# Nanobody Side Chains at the Strand and Loop Surface of a DUF1893 Domain Protein

## The target surface and the starting design

The binder covers a surface built from the strand residues Gln98, Lys99 and Val100, the loop that follows from Pro101 to Ile111, and nearby helix residues such as His82 and Lys116. Much of it is greasy (Val100, Pro101, Phe102, Val104, Ile111), with polar and charged groups such as Gln98 and Asp109 around it. The target is a bacterial DUF1893 domain-containing protein, and the binder is a nanobody. Every structure and every shift in binding described here comes from computation, not from an experiment.

Target sequence: MDHLQEAVRKLSETDATFVAVNNDRIIESHERGIAPILTLLLTEPEALRGASVADKVIGKAAALLLIYAGVDHLHAKTISEHAVSVLSEHPVSYSFGQKVPFIVNRKGDGICPMEKQVLNITDPKKAFEILRVGMEL

Starting nanobody sequence: QVQLQESGGGLVQAGGSLRLSCAASGSISSIVAMGWYRQAPGKQRELVAVILRGWTEYADSVKGRFTISRDNAKNTVYLQMDSLRPEDTAVYYCNAWSSPDDPKQYWGQGTQVTVSS

Modelled complex:
């Protein structure tokens, strides 16, 4: 089973929201949003380089962070049009179960704040710098 | 279970206008956003417009010509299409989706819009 198939399988079989597989290491998280990705970038910046990632929801913010982290393959159960737009301009391979116009906030009454925050950003490094500051909220 | 019913399609001359309607019924309390996609023959389905409360987004090709609006009391979304062009010819599909974490998407049957030159 290749690394992406392993990540997708783990995501479907557990309550994890995020699974990364790299060189026989498996990283799982149950945290919501971009937190799993930001935490790894801040504490283990090379952990996602070359990894295969499965995530329940990938918006543009998560997509930019995964590109910045150097992920090779990803699968999203749900992906936003904004995320697809940035992923298509980079060498990462991606797939998804379904695509939505944008990611909705947790309450269901507006656009996800992270999605909104990066709508006009195309540079993954700039996205990382902006989003790490917002993590403290 | 959500059902979406489109109406208002038809044949119109270039430069003309049409108004599409999409009424949602069933378990509609879970619906967070509604929108319109279109698909021309031999092309991929593309997003046209979407609305969630006051947030709207439009495809660049229709911005300034199309307006999406929603009547919450009737659970109906509208697409006002002005200054129609032959390249707007397509089947227009109403779309709705629920909940932020694992959304379910619902689709209407589609309504044909044909713009003649």
């Amino acid at each position: 089973m290749d690394h992406l198939q392993e990540a997708v399988r783990k995501l479907s079989e557990t309550d994890a929201t995020f699974v990364a597989v790299n060189n026989d290491r498996i990283i799982e998280s149950h945290e919501r949003g971009i937190a799993p990705i930001l935490t790894l970038l801040l504490t283990e910046p090379e952990a996602l380089r070359g990894a295969s990632v499965a995530d329940k929801v990938i918006g543009k913010a998560a997509a930019l962070l995964l590109i910045y982290a150097g992920v090779d393959h990803l699968h999203a159960k749900t992906i936003s049009e904004h995320a697809v737009s940035v992923l298509s301009e980079h060498p990462v391979s991606y797939s998804f179960g379904q695509k939505v116009p944008f990611i909705v906030n947790r309450k269901g009454d507006g656009i996800c704040p992270m999605e909104k925050q990066v709508l006009n950003i195309t540079d993954p490094k700039k996205a990382f710098e902006i989003l790490r500051v917002g993590m403290e909220l | 279970q959500v059902q979406l019913q489109e109406s208002g399609g038809g044949l119109v001359q270039a430069g003309g206008s049409l108004r599409l309607s999409c009424a949602a019924s069933g378990s509609i309390s879970s619906i967070v956003a509604m929108g319109w996609y279109r698909q021309a023959p031999g092309k991929q389905r593309e997003l046209v417009a979407v609305i969630l409360r006051g947030w709207t987004e439009y495809a660049d090709s229709v911005k300034g010509r199309f307006t999406i609006s929603r009547d919450n009391a009737k659970n109906t979304v509208y697409l006002q299409m002005d200054s129609l062009r032959p390249e707007d010819t397509a089947v227009y599909y109403c779309n709705a989706w629920s909940s932020p974490d694992d959304p379910k998407q619902y689709w209407g049957q589609g309504t044909q819009v044909t713009v003649s030159s």

Binder residues are numbered sequentially along the chain shown. In the starting model, the binder's Trp97 lies against target Val100, Pro101, Phe102 and Val104, while its Trp55 covers Phe102, Ile111, Lys116 and Leu119. Between them, Val50 and Leu52 meet Phe102. This design is the first reference.

## 1. L52V and Q105Y

Candidate 1 makes two changes. Leu52, in CDR2, packs against target Phe102, Val104, Asp109 and Gly110. Gln105, in CDR3, hydrogen-bonds to Gln98 and to the backbone of Lys99. Predicted binding is far weaker, and the reference stays. The model finds no reliable placement for the pair, so there are no new contacts to read. Valine offers less greasy surface than leucine, and tyrosine lacks glutamine's amide; either loss could matter, and the pair does not separate them.

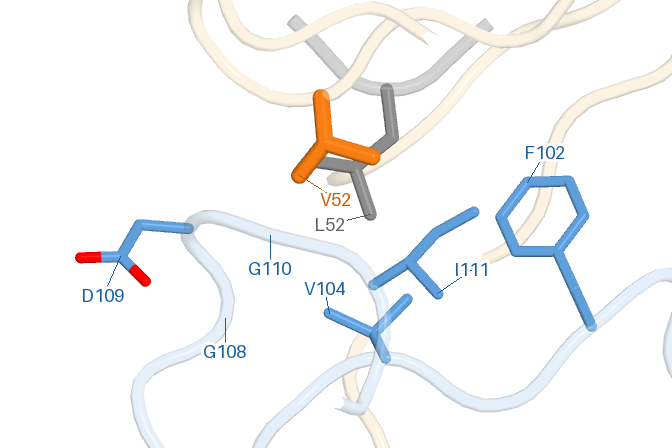
Close-up of L52V near target Phe102, Val104, Gly108, Asp109, Gly110 and Ile111, with the old side chain in gray, the new one in orange and the target's residues in blue. Only one of the repeated predictions is pictured each time, with dashes for its possible hydrogen bonds; the discussion ignores those that don't recur across predictions.

## 2. W97F and Q105D

Candidate 2 changes two CDR3 residues: Trp97, which packs on target Val100, Pro101, Phe102 and Val104, and again Gln105, with its hydrogen bonds to Gln98 and Lys99. Predicted binding is far weaker, so the reference is unchanged. Once more no dependable pose emerges. Aspartate is shorter than glutamine and negatively charged, which may cost the polar contacts at the strand, but the effect of W97F is not isolated.

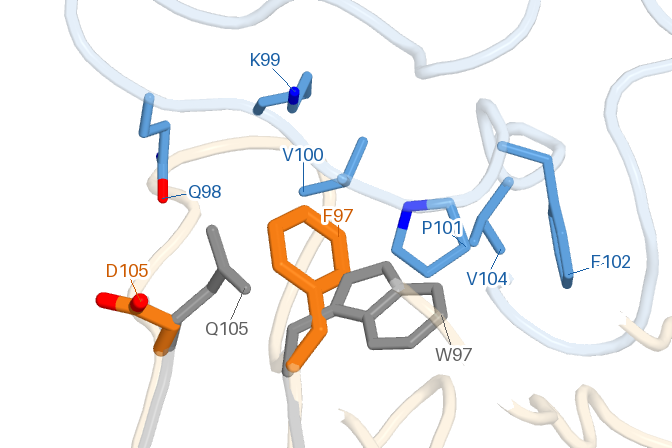
Close-up of W97F and Q105D, laid onto the earlier design's pose, near target Gln98, Lys99, Val100, Pro101, Phe102 and Val104.

## 3. W55N and P103Y

Candidate 3 replaces Trp55 of CDR2, which covers target Phe102, Ile111, Lys116 and Leu119, and Pro103 of CDR3, which rests on Thr78 and hydrogen-bonds to Gln98 through its own backbone. The result is far weaker predicted binding, and the reference is kept. Tyr103 actually gains neighbors: Val57, Val100, Ile103 and Val104, plus a hydrogen bond to the backbone of Val104. Asn55 keeps only Ile111. Swapping a large aromatic ring for a small polar group probably strips cover from the greasy patch, though the two changes are not tested apart.

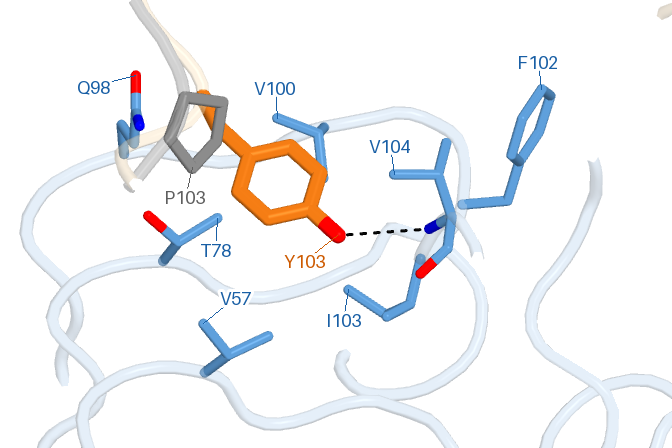
Close-up of P103Y near target Val57, Thr78, Gln98, Val100, Phe102, Ile103 and Val104.

## 4. R53K

Candidate 4 makes one change in CDR2, at Arg53, which sits against target Asp109. Predicted binding is weaker, and the reference holds. Lys53 still reaches Asp109 and still carries a positive charge, so loss of charge is not the explanation. Elsewhere, Leu52 loses Val104 and Glu57 loses Phe102, while Tyr37 gains a hydrogen bond to Glu81. The lost packing may outweigh that gain.

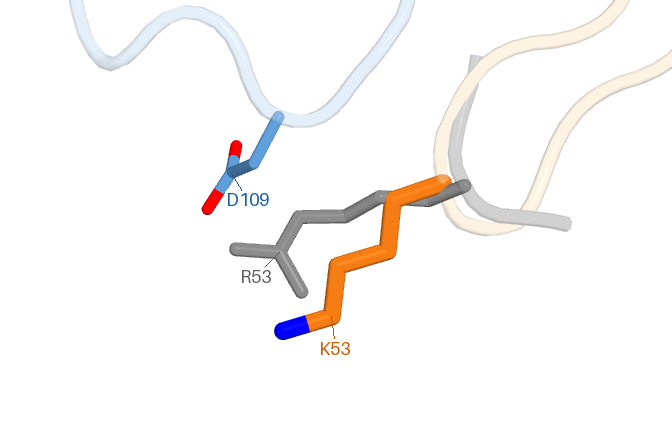
Close-up of R53K beside target Asp109.

## 5. T56I

Candidate 5 changes Thr56, a CDR2 residue with no steady contact to the target. Predicted binding is stronger, and the candidate becomes the reference. Ile56 does not touch the target either, and no other contact shifts, so the contacts leave this gain unexplained.

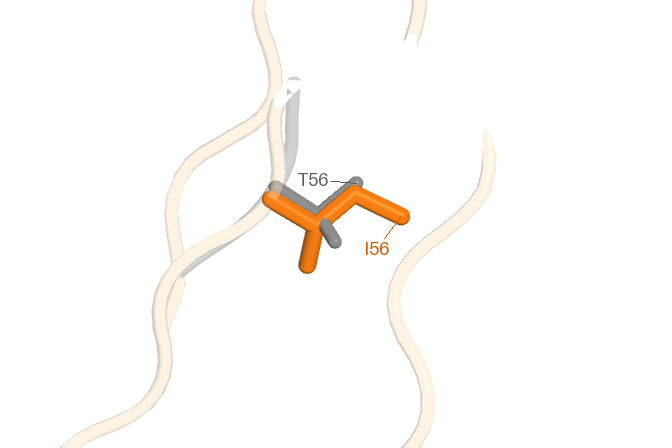
Close-up of T56I, where no target residue is close enough to be drawn.

## 6. G54D and W97F

Candidate 6 pairs a change at Gly54, a CDR2 residue without steady target contact, with one at Trp97, which in this reference packs on target Pro101, Phe102 and Val104. Predicted binding is stronger, and both changes are carried forward. Phe97 keeps all three neighbors, Asp54 makes no steady contact, and Gln105 adds packing on Val100. Phenylalanine is still aromatic and greasy, which may be why the smaller ring is tolerated; which change brings the gain remains open.

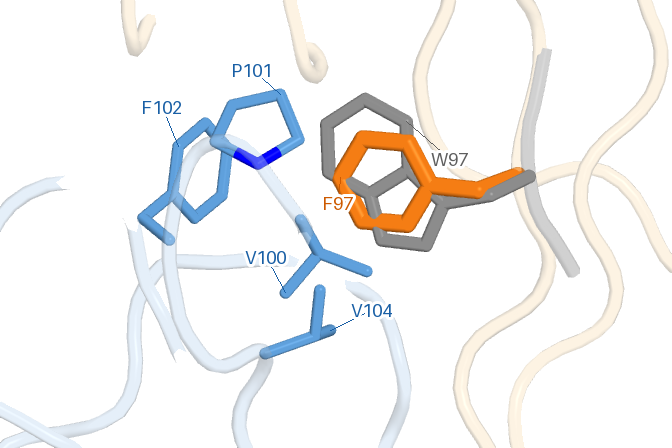
Close-up of W97F near target Val100, Pro101, Phe102 and Val104.

## 7. V32R and R53N

Candidate 7 changes Val32 in CDR1, which packs on target Val104 and Gly108, and Arg53 in CDR2, which lies against Asp109. The outcome is stronger predicted binding, and the pair enters the reference. Arg32 of the binder touches only Gly108, whereas Asn53 forms a hydrogen bond to the backbone of Asp109. Phe97 also gains Val100, and Glu57 loses Phe102. The new polar contact from Asn53 is a plausible source of the gain, but the pair is not split.

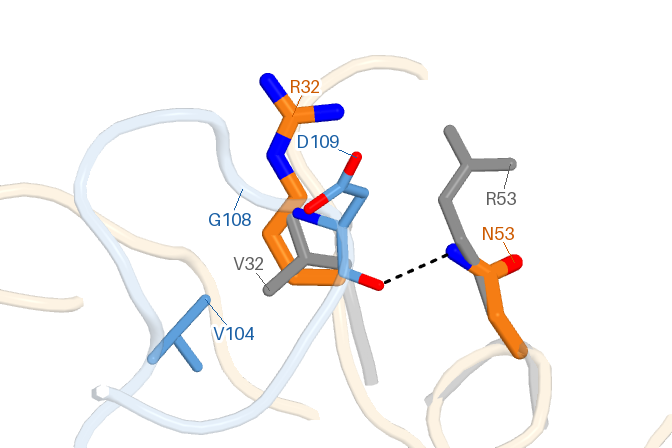
Close-up of V32R and R53N near target Val104, Gly108 and Asp109.

## 8. R32H

Candidate 8 revisits binder position 32 alone, where arginine packs only on target Gly108. Predicted binding is stronger again, and histidine joins the reference. His32 touches both Val104 and Gly108, and Pro100 now reaches Val57 and Ile103. Against this, Leu47 loses Glu81, Asp102 loses its salt bridge with Lys77, and Pro103 loses Thr78. A compact aromatic ring probably suits greasy Val104 better than a long charged chain.

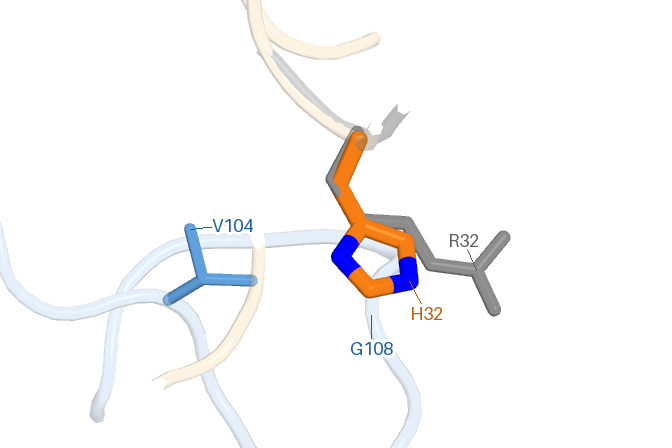
Close-up of R32H near target Val104 and Gly108.

## 9. F97W

Candidate 9 puts tryptophan back at position 97, where Phe97 packs on target Val100, Pro101, Phe102 and Val104. Predicted binding is weaker, and phenylalanine stays in the reference. Trp97 meets the same four residues, and Pro103 gains a backbone hydrogen bond to Gln98, but Pro100 loses Val57 and Ile103. The larger ring may disturb how the rest of CDR3 settles.

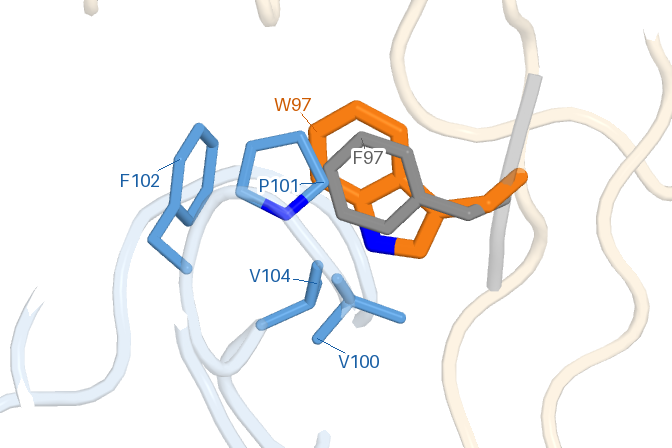
Close-up of F97W near target Val100, Pro101, Phe102 and Val104.

## 10. V50I

Candidate 10 enlarges Val50 of CDR2, which packs on target Pro101 and Phe102. Predicted binding is far weaker, leaving the reference as it was. Ile50 keeps both neighbors, and Asp102 and Pro103 even gain contacts with Lys77, Thr78 and Gln98. However, His32 loses Val104, and Pro100 loses Val57 and Ile103. Isoleucine's extra bulk may be too much for a tight spot.

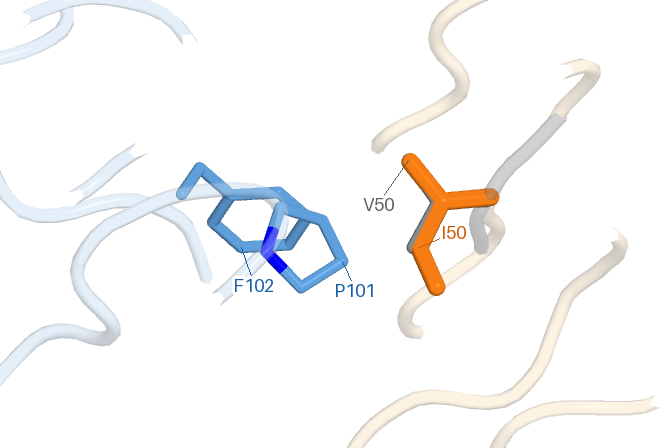
Close-up of V50I near target Pro101 and Phe102.

## 11. H32Y and E57D

Candidate 11 changes His32, which packs on target Val104 and Gly108, and Glu57 of CDR2, which hydrogen-bonds to His82. Predicted binding is far weaker, and neither change is kept. Tyr32 touches only Gly108. Asp57 retains the bond to His82, yet Trp55 loses Lys116 and Pro100 loses Val57 and Ile103. Tyrosine's greater size may fit less well beside Val104, but the share due to each change is unknown.

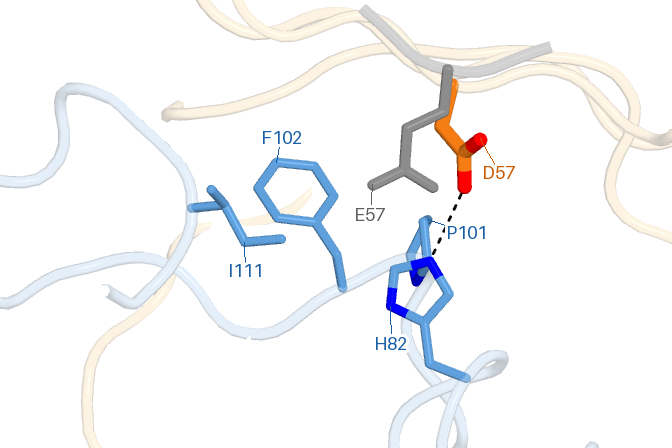
Close-up of E57D near target His82, Pro101, Phe102 and Ile111.

## 12. F97Y and S98E

Candidate 12 changes Phe97, packed on target Val100, Pro101, Phe102 and Val104, and its neighbor Ser98, which only grazes Val104. The model again gives far weaker predicted binding, and the reference stands. Tyr97 gains a hydrogen bond to the backbone of Phe102 but no longer packs on that residue, and Glu98 finds no steady partner. A polar hydroxyl and a negative charge both sit poorly with a greasy patch, a likely but unseparated cause.

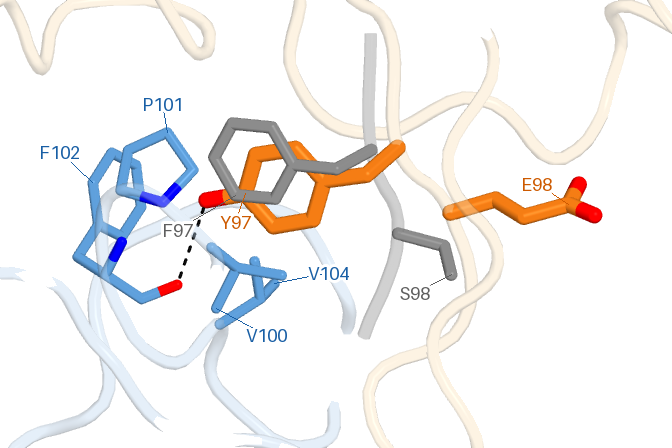
Close-up of F97Y and S98E near target Val100, Pro101, Phe102 and Val104.

## 13. W55Y and F97Y

Candidate 13 combines F97Y with a change at Trp55, which covers target Phe102, Ile111, Lys116 and Leu119. Predicted binding is weaker, and the reference is retained. Tyr55 keeps Phe102 and Ile111 but loses Lys116 and Leu119. Tyr97 again trades packing on Phe102 for a hydrogen bond to its backbone. Reduced greasy cover at both positions may explain the drop, with neither singled out.

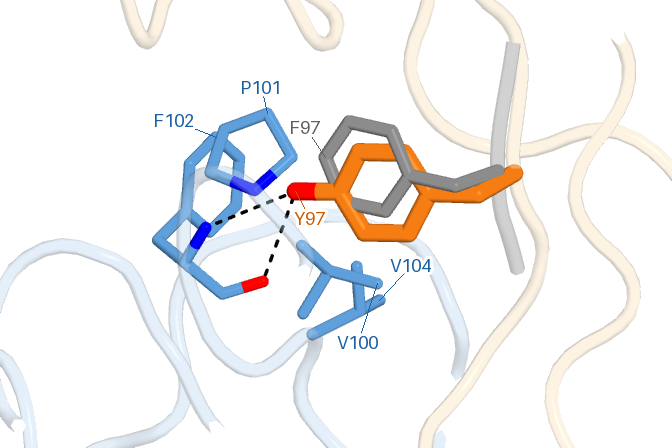
Close-up of F97Y near target Val100, Pro101, Phe102 and Val104.

## 14. W55S

Candidate 14 changes Trp55 alone, with the same four target neighbors at stake. Predicted binding is far weaker, and tryptophan remains. The model no longer settles on a trustworthy pose. Serine is small and polar, so it probably cannot replace the broad aromatic cover.

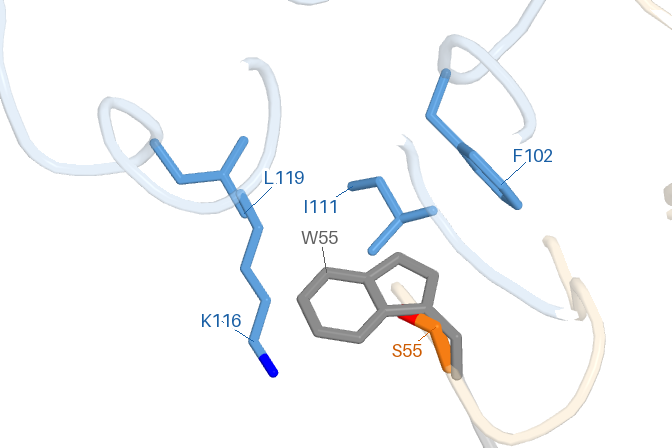
Close-up of W55S, laid onto the earlier design's pose, near target Phe102, Ile111, Lys116 and Leu119.

## 15. L52V

Candidate 15 tests L52V by itself, in the current reference, where Leu52 packs on target Phe102, Val104, Asp109 and Gly110. Predicted binding is far weaker, and leucine stays. Val52 keeps every neighbor except Val104. His32 also loses Val104, and Pro100 exchanges Val57 and Ile103 for Asn105. The shorter side chain probably fills the space near Val104 less well.

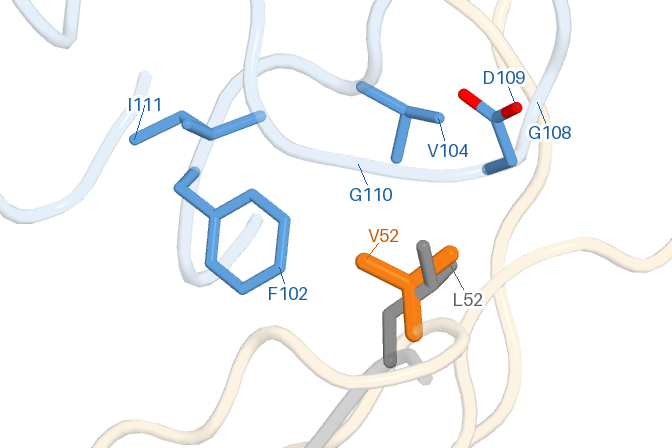
Close-up of L52V near target Phe102, Val104, Gly108, Asp109, Gly110 and Ile111.

## The final design

The best design overall is candidate 8. It carries V32H, R53N, G54D, T56I and W97F relative to the start, and its predicted binding is far stronger than the starting design's.

Final nanobody sequence: QVQLQESGGGLVQAGGSLRLSCAASGSISSIHAMGWYRQAPGKQRELVAVILNDWIEYADSVKGRFTISRDNAKNTVYLQMDSLRPEDTAVYYCNAFSSPDDPKQYWGQGTQVTVSS

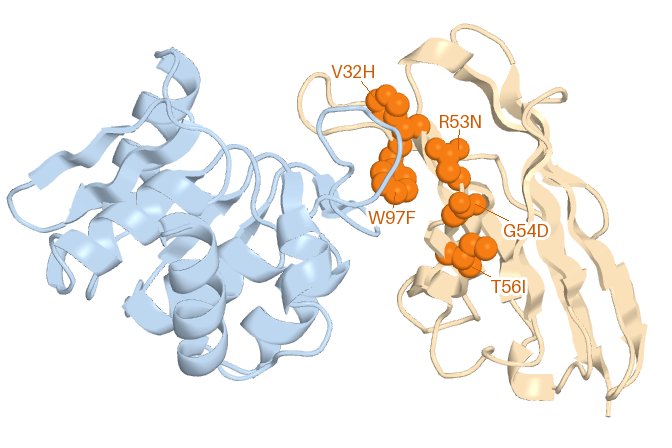
The whole final complex, with the target in pale blue, the binder in pale orange and the side chains that differ from the start as orange spheres.

## What this target wants from a binder

The predictions favor a greasy core made by binder positions 50, 52, 55 and 97 around target Phe102. Position 55 calls for tryptophan: serine alone is far worse, and asparagine and tyrosine appear only in weaker pairs. Position 52 favors leucine over valine, while position 50 favors valine over isoleucine, so more bulk is not always better. At position 97, phenylalanine is preferred to tryptophan in the later reference; tyrosine appears only in losing pairs.

Around this core, shape and polarity matter. Position 32 favors histidine over arginine beside Val104 and Gly108, with tyrosine doubtful. At position 53, asparagine can bond to the backbone of Asp109, though its gain arrives together with V32R; lysine is worse than arginine there. Gln105 and Glu57 supply hydrogen bonds to the Gln98–Lys99 strand and to His82, and are best kept, although their replacements were only tried in pairs. The benefit of Ile56 is predicted but unexplained, and that of Asp54 is not isolated.

The main things to avoid are small or polar replacements in the greasy core, and the assumption that keeping the same contacts keeps the same predicted binding: V50I and F97W both keep their own neighbors and still fare worse.